# Interface substitutions in a minibinder against a Cystobacterineae SDR oxidoreductase

The target was an oxidoreductase of the short-chain dehydrogenase/reductase (SDR) family from Cystobacterineae, and the sequence used may represent one domain of the protein.

Target sequence: MSIRNVIVIGGTGDIGRAVVHKLRAEGLRVVCAASDVTTETADCLHVDVTREDSVVALFKRAEAETGPIELLVNCAGVGVFTPLHETSLEDWNRMMDVNLTGTFLCAREAFRRMKPRGGGRIIHIGSVSDHLTLPLNGAYAATKHGVRGLTGVLNEEGKAFGIRATLLSLGAVYTAFWKSRPEFSPADMLAVEDVAQCIWEISIKPPNVRIDELRLVPPQGVL

Starting binder, 82 residues: GANSPNAKEYVLYLKKVGDENLMRRAVKEVKKRFKKEIEEGKISVRAREDDEKVYVYVRSAEYEKEIKETHANLVMFFYGGV

Predicted complex (target, then binder):
């Protein structure tokens, strides 16, 4: 098995925590990175994905702790769901900065490090909004369509170097957000553990296998 | 109350993607969220659909923030978000 050393961006969020937990349980060396980390440890580091210097510092520090990074999983994201004509420029910019610019910066840093080392894998968390146009999703969908485009280009430019990128497009996921909204049933959503299991399964594919896009949805589908 | 001259009608629309039972499920979730307010006559709910969309109409003199939040929650619930 070639993958040992992993960075999980957004590793303190509900999906990210499940991913970190799953990959560590499988024996991988995982650095959890997130913007809400205020006291760093060897395996839990601060990152502001919107800051180039923060992203560079994260990768340097993570490789010092684990060794060369072979897998990047980016779970960072923010969504504000308002009618497009009521979406403030501030909310627009926040989504653009975190979801799209942040994904670019992290992917670029991973690519730079993987290229001279014979490759690696990059997994981006997408959304059904990376390919559907839905009410209230204006800025969010723009960023997720952008992540989809970026992921495709990473594959085109990375294939000569053994770099493989996967867009994992998710339907609704049961997170802490829904616990205060009991009218919405967890039975109609993905469990974070199933998302983490899927990410593990992508990560263990042999080097000759590339999964470009994968859609993981609750059993009722996208409604 | 919902019959007040000050009441406004909010339209919580949803796009049909899979088309199965979206209106019934959307109305169910809205009525669950506002059960007390409906029983008290402060909110009334009706719905219709066409080939492309479901429209859930929520009428109230109060609760604008909660109604708008419910629309966003429906979108996140049925379509997935973040």

The site consisted mostly of loops. The target offered aliphatic surfaces at L134, P135, L136 and its terminal L223, aromatic ones at F81, F177, W178 and F184, and acidic groups at E86, E183 and D188. The binder met them with its first strand, the following loop, two helices and its C-terminal tail.

All structures and binding effects described here were computed by structure prediction, and none was measured at the bench. In each round, a variant was compared with the incumbent, the best design up to that point.

## 1. L74→K

The substitution L74→K ranked lower than the starting design. In the binder's second helix, leucine had rested against target F184, whereas the lysine variant could not be placed reliably on the target. A charged amine was probably a poor replacement for a branched hydrocarbon beside this ring.

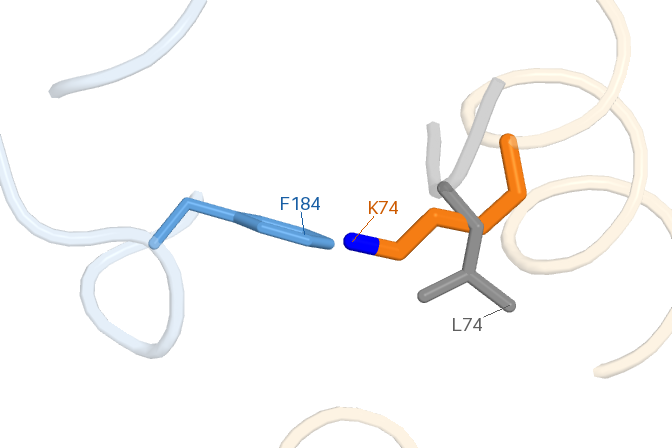
L74→K beside target F184, overlaid on the incumbent's pose, with the old side chain gray, the new one orange and the target blue. Throughout, dashed lines are the polar contacts of just the one model drawn; a bond that most other predictions lack is treated as absent in the text.

## 2. Y13→I and R33→Y

Together, Y13→I and R33→Y were predicted to impair binding. Binder Y13, on the first strand, had touched target P135, and R33, in the first helix, had lain against target E183. The variant's position was uncertain. Losing a positive charge near E183 may have mattered, but neither substitution was tested alone.

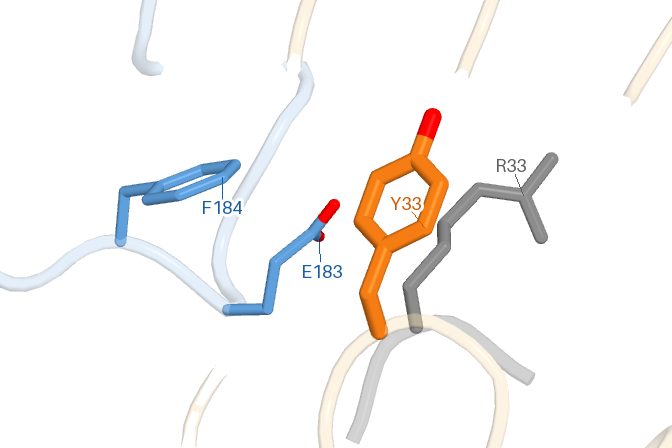
R33→Y with target E183 and F184, overlaid on the incumbent's pose.

## 3. L74→Y and F77→I

With L74→Y and F77→I, the modelled interaction got weaker. Both second-helix residues had contacted target F184, and F77 had also reached W178, D188 and M189. No dependable arrangement emerged for the variant. Enlarging one side chain while shrinking the other plausibly spoiled their joint fit around F184.

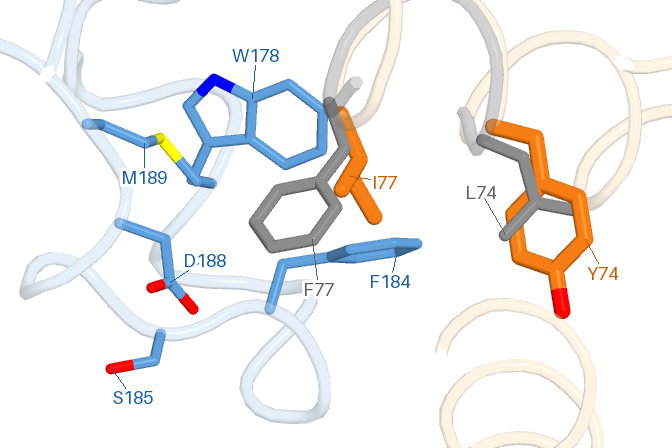
L74→Y and F77→I with target W178, F184, S185, D188 and M189, overlaid on the incumbent's pose.

## 4. K68→H

The K68→H variant also ranked lower. Lysine, in the second helix, had only grazed target E86, yet the histidine variant lacked a well-defined binding mode. So marginal a contact explained little, although a shorter, mostly neutral histidine could have forfeited electrostatic attraction to the glutamate.

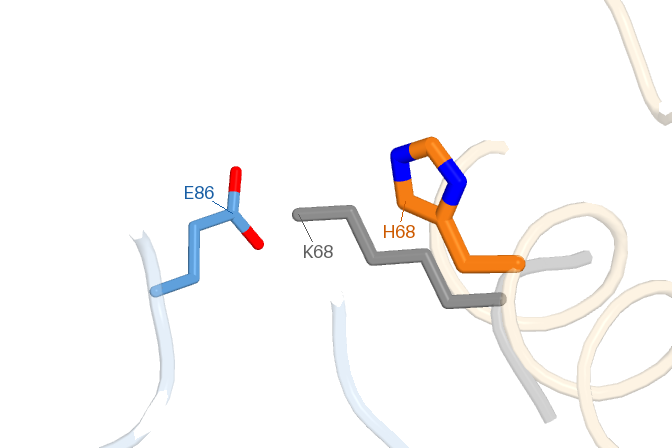
K68→H near target E86.

## 5. V17→S and V75→K

Combining V17→S with V75→K weakened the modelled interaction. Binder V17, in a loop, had nestled against target V222 and L223 and shared a backbone hydrogen bond with the latter. V75, in the second helix, had covered target L136. Both substitutions brought polar groups to nonpolar surfaces, so either might have caused the variant's uncertain placement.

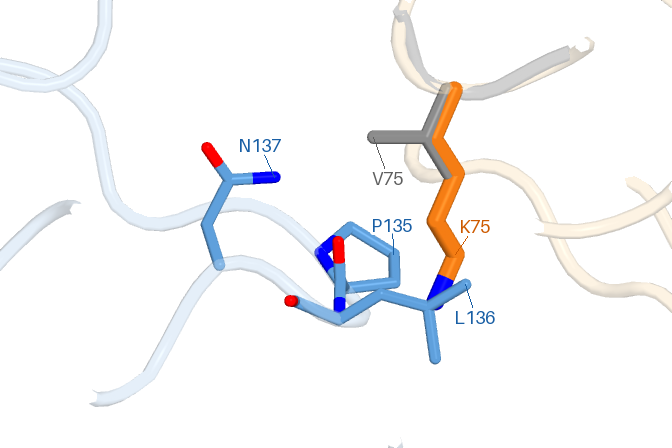
V75→K with target P135, L136 and N137, overlaid on the incumbent's pose.

## 6. E29→D and K32→S

The first-helix pair E29→D and K32→S was predicted to impair binding, leaving the starting design as the incumbent. Binder E29 had leaned on target F184, while K32 had lain along target E183 and hydrogen-bonded to its backbone. The shorter replacements may have failed to reach this loop, though the complex was too uncertain to show it.

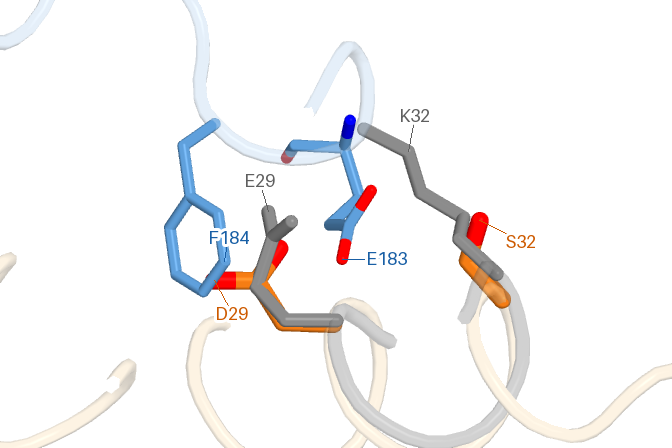
E29→D and K32→S beside target E183 and F184.

## 7. Y13→L

On its own, Y13→L ranked higher, and the variant became the incumbent. Leucine on the first strand contacted target P135 just as tyrosine had, so no new partner at this position explained the gain. A compact aliphatic side chain may have fitted the proline ring better. The isoleucine of round 2 branched differently and came with R33→Y, which prevented a clean comparison.

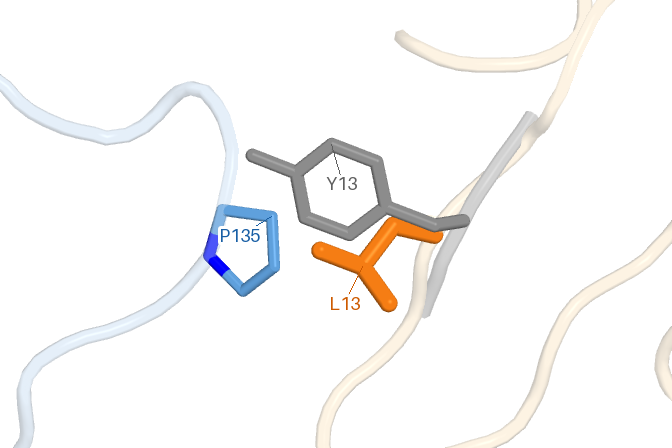
Y13→L against target P135.

## 8. R25→L

Adding R25→L left the ranking essentially unchanged, and the substitution was not retained. Arginine in the first helix had formed a salt bridge with target D188 and touched L223, while leucine kept only the L223 contact. Either the salt bridge contributed little, as is common for solvent-exposed ion pairs, or nonpolar packing made up for it.

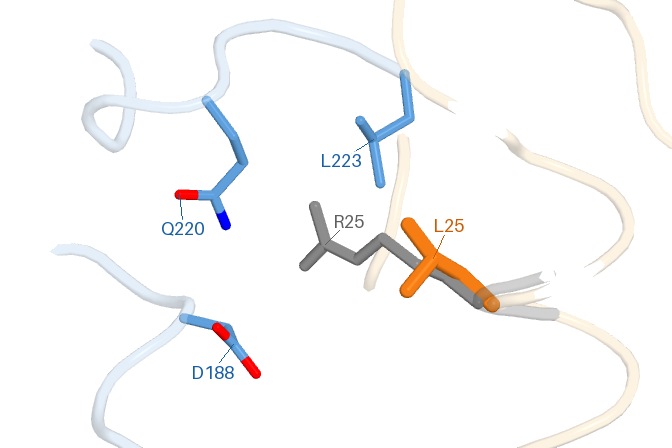
R25→L with target D188, Q220 and L223.

## 9. K15→R

The modelled interaction got weaker with K15→R. At this first-strand position, both residues hydrogen-bonded to target T133, including its backbone, and lay against L134 and P135. The contacts therefore did not explain the decline, although the bulkier guanidinium group may have been harder to accommodate.

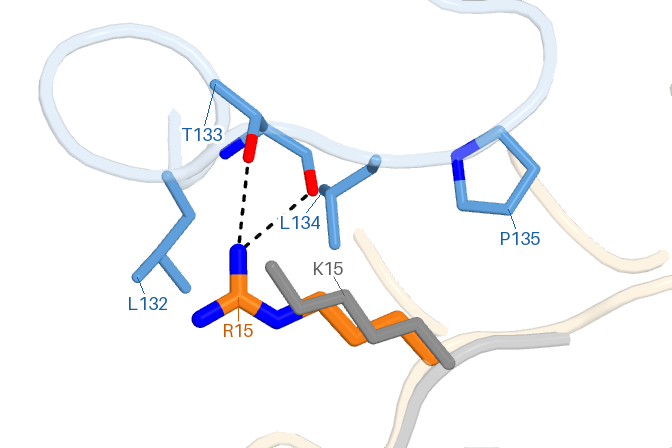
K15→R alongside target L132, T133, L134 and P135.

## 10. F77→I

Tested singly, F77→I ranked far lower than the incumbent. The phenylalanine had extended from the second helix to target W178, F184, D188 and M189, and without it no reliable complex was obtained. Hydrophobicity alone appeared insufficient: isoleucine lacks the reach and flat face of an aromatic ring, and its β-branching is less favorable in a helix. The same loss may have contributed in round 3.

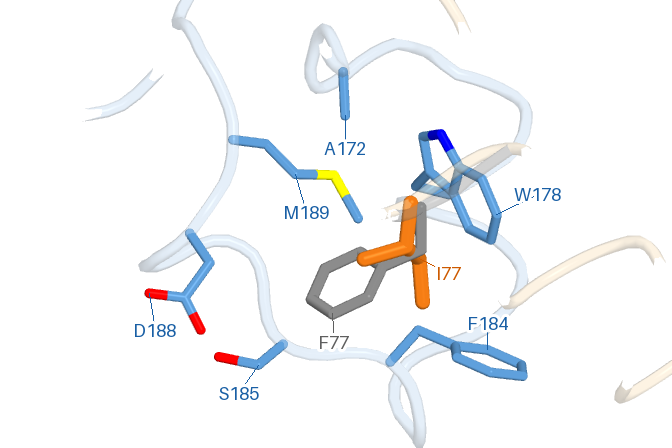
F77→I among target A172, W178, F184, S185, D188 and M189.

## 11. H71→M

H71→M was predicted to impair binding severely. Histidine in the second helix had contacted target L136, whereas the methionine variant had no trustworthy orientation on the target. Methionine would ordinarily suit a leucine neighbor, so this contact did not account for the size of the loss. The ring's shape or polarity may have mattered.

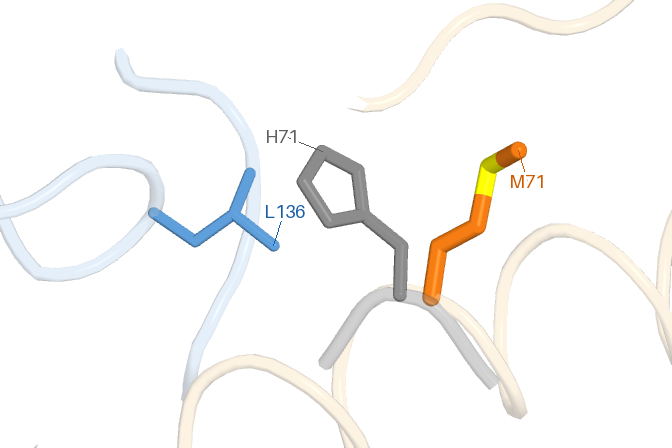
H71→M next to target L136.

## 12. L22→I

Exchanging isomers through L22→I lowered the ranking. Both first-helix side chains touched target L223, but contacts shifted elsewhere. Binder G18 lost its backbone hydrogen bond with L223, binder F78 gained one, and binder V82 settled against target Y140. The different branching may have disturbed the fit around the target's C-terminus by more than the new contacts repaid.

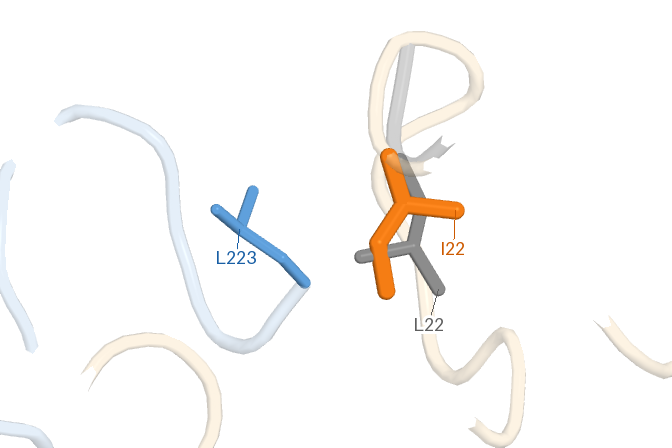
L22→I beside target L223.

## 13. E29→I and E37→A

E29→I and E37→A, both in the first helix, were predicted to improve binding and were carried forward with Y13→L. Isoleucine kept the contact with target F184 and added E183, while position 37 had no consistent target contact before or after. Binder K32 moved its hydrogen bond from the backbone of target E183 to that of P182, binder N73 reached target F177, and the backbone of binder G80 hydrogen-bonded to target S127.

Replacing a carboxylate with a hydrocarbon beside an acidic and an aromatic residue was a plausible source of the gain. However, alanine could also have stabilized the helix, and the two effects were not separated.

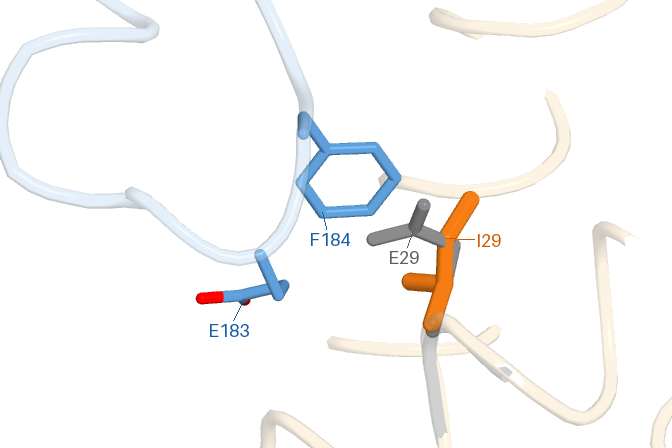
E29→I with target E183 and F184.

## 14. K53→Y

With K53→Y, the modelled interaction got stronger, and this variant replaced the incumbent. Lysine on the third strand had made no persistent target contact, and tyrosine only brushed target P135. The hydrogen bond from binder G80 to target S127 disappeared. These changes did not readily explain the gain, though tyrosine, which favors β-structure, may have steadied the binder's sheet.

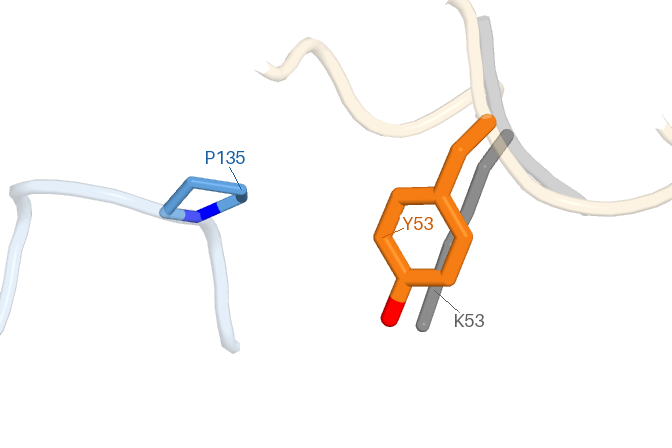
K53→Y near target P135.

## 15. R33→E and L74→S

The variant carrying R33→E and L74→S ranked far lower. Binder R33 had flanked target E183 and L74 had met target F184, but the new complex could not be modelled with confidence. Charge repulsion at E183 and loss of nonpolar cover on F184 were both reasonable explanations, with unknown shares.

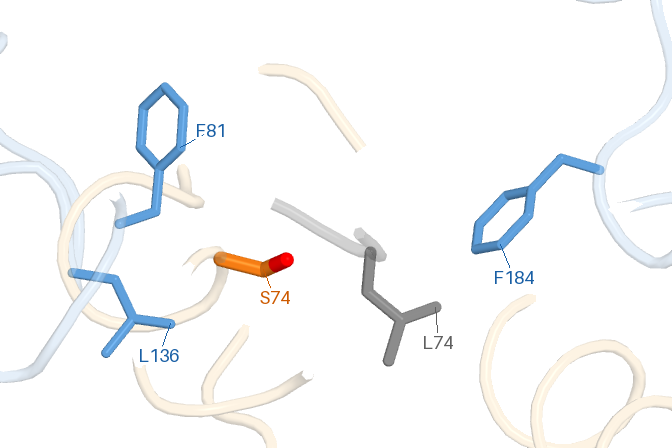
L74→S with target F81, L136 and F184, overlaid on the incumbent's pose.

## 16. I29→T and A72→L

I29→T with A72→L made the modelled interaction much weaker, and the incumbent stood. Threonine in the first helix still touched target E183 and F184, leucine in the second still met target F81, and binder R33 even gained a salt bridge with E183. The contacts thus gave no clear cause. Threonine may have offered too little nonpolar surface, or leucine may have crowded F81.

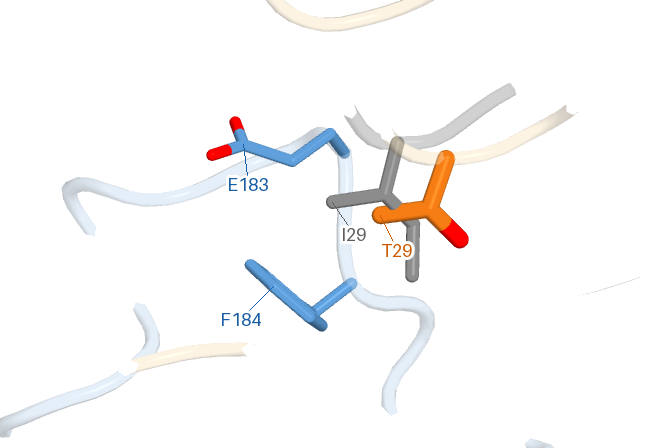
I29→T beside target E183 and F184.

## The resulting design and the target's preferences

The best design was that of round 14, carrying Y13→L, E29→I, E37→A and K53→Y. It ranked far higher than the start, and its interface was predicted with confidence.

Final sequence: GANSPNAKEYVLLLKKVGDENLMRRAVKIVKKRFKKAIEEGKISVRAREDDEYVYVYVRSAEYEKEIKETHANLVMFFYGGV

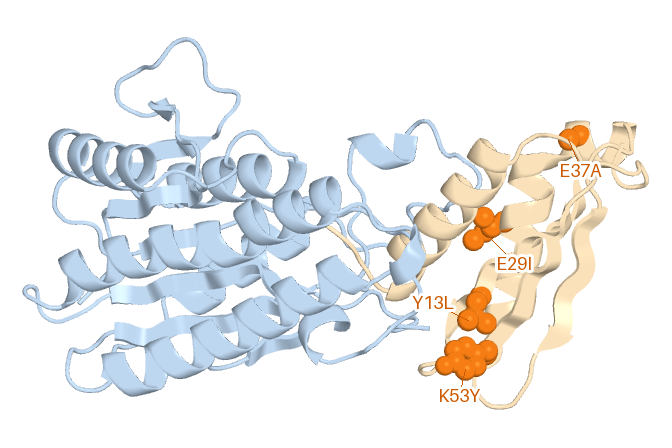
The final complex, with the target pale blue, the binder pale orange and side chains that differ from the start as orange spheres.

The predictions favored a largely nonpolar second helix against the target's aromatic residues. Single substitutions supported phenylalanine at binder position 77 against W178 and F184, leucine at 74 against F184, histidine at 71 beside L136, and lysine at 68, which formed a salt bridge with target E86 in the final model. Evidence for a small residue at 72 and a nonpolar one at 75 came only from paired changes. Binder M76 contacted target F81, F177 and W178 but was never varied.

Elsewhere on the binder, the predictions preferred leucine at 13 and lysine at 15 along the target's P135 loop, tyrosine at 53 nearby, and leucine at 22 against target L223. Paired changes more tentatively supported valine at 17, isoleucine at 29, and long basic residues at 32 and 33 beside target E183. Position 25 tolerated leucine in place of its salt-bridging arginine.

The rankings argued against putting polar or charged groups on the nonpolar contacts and against removing the rings at 71 and 77. They also cautioned against treating similar side chains as interchangeable, since K15→R and L22→I each kept their target partners and were still predicted to impair binding.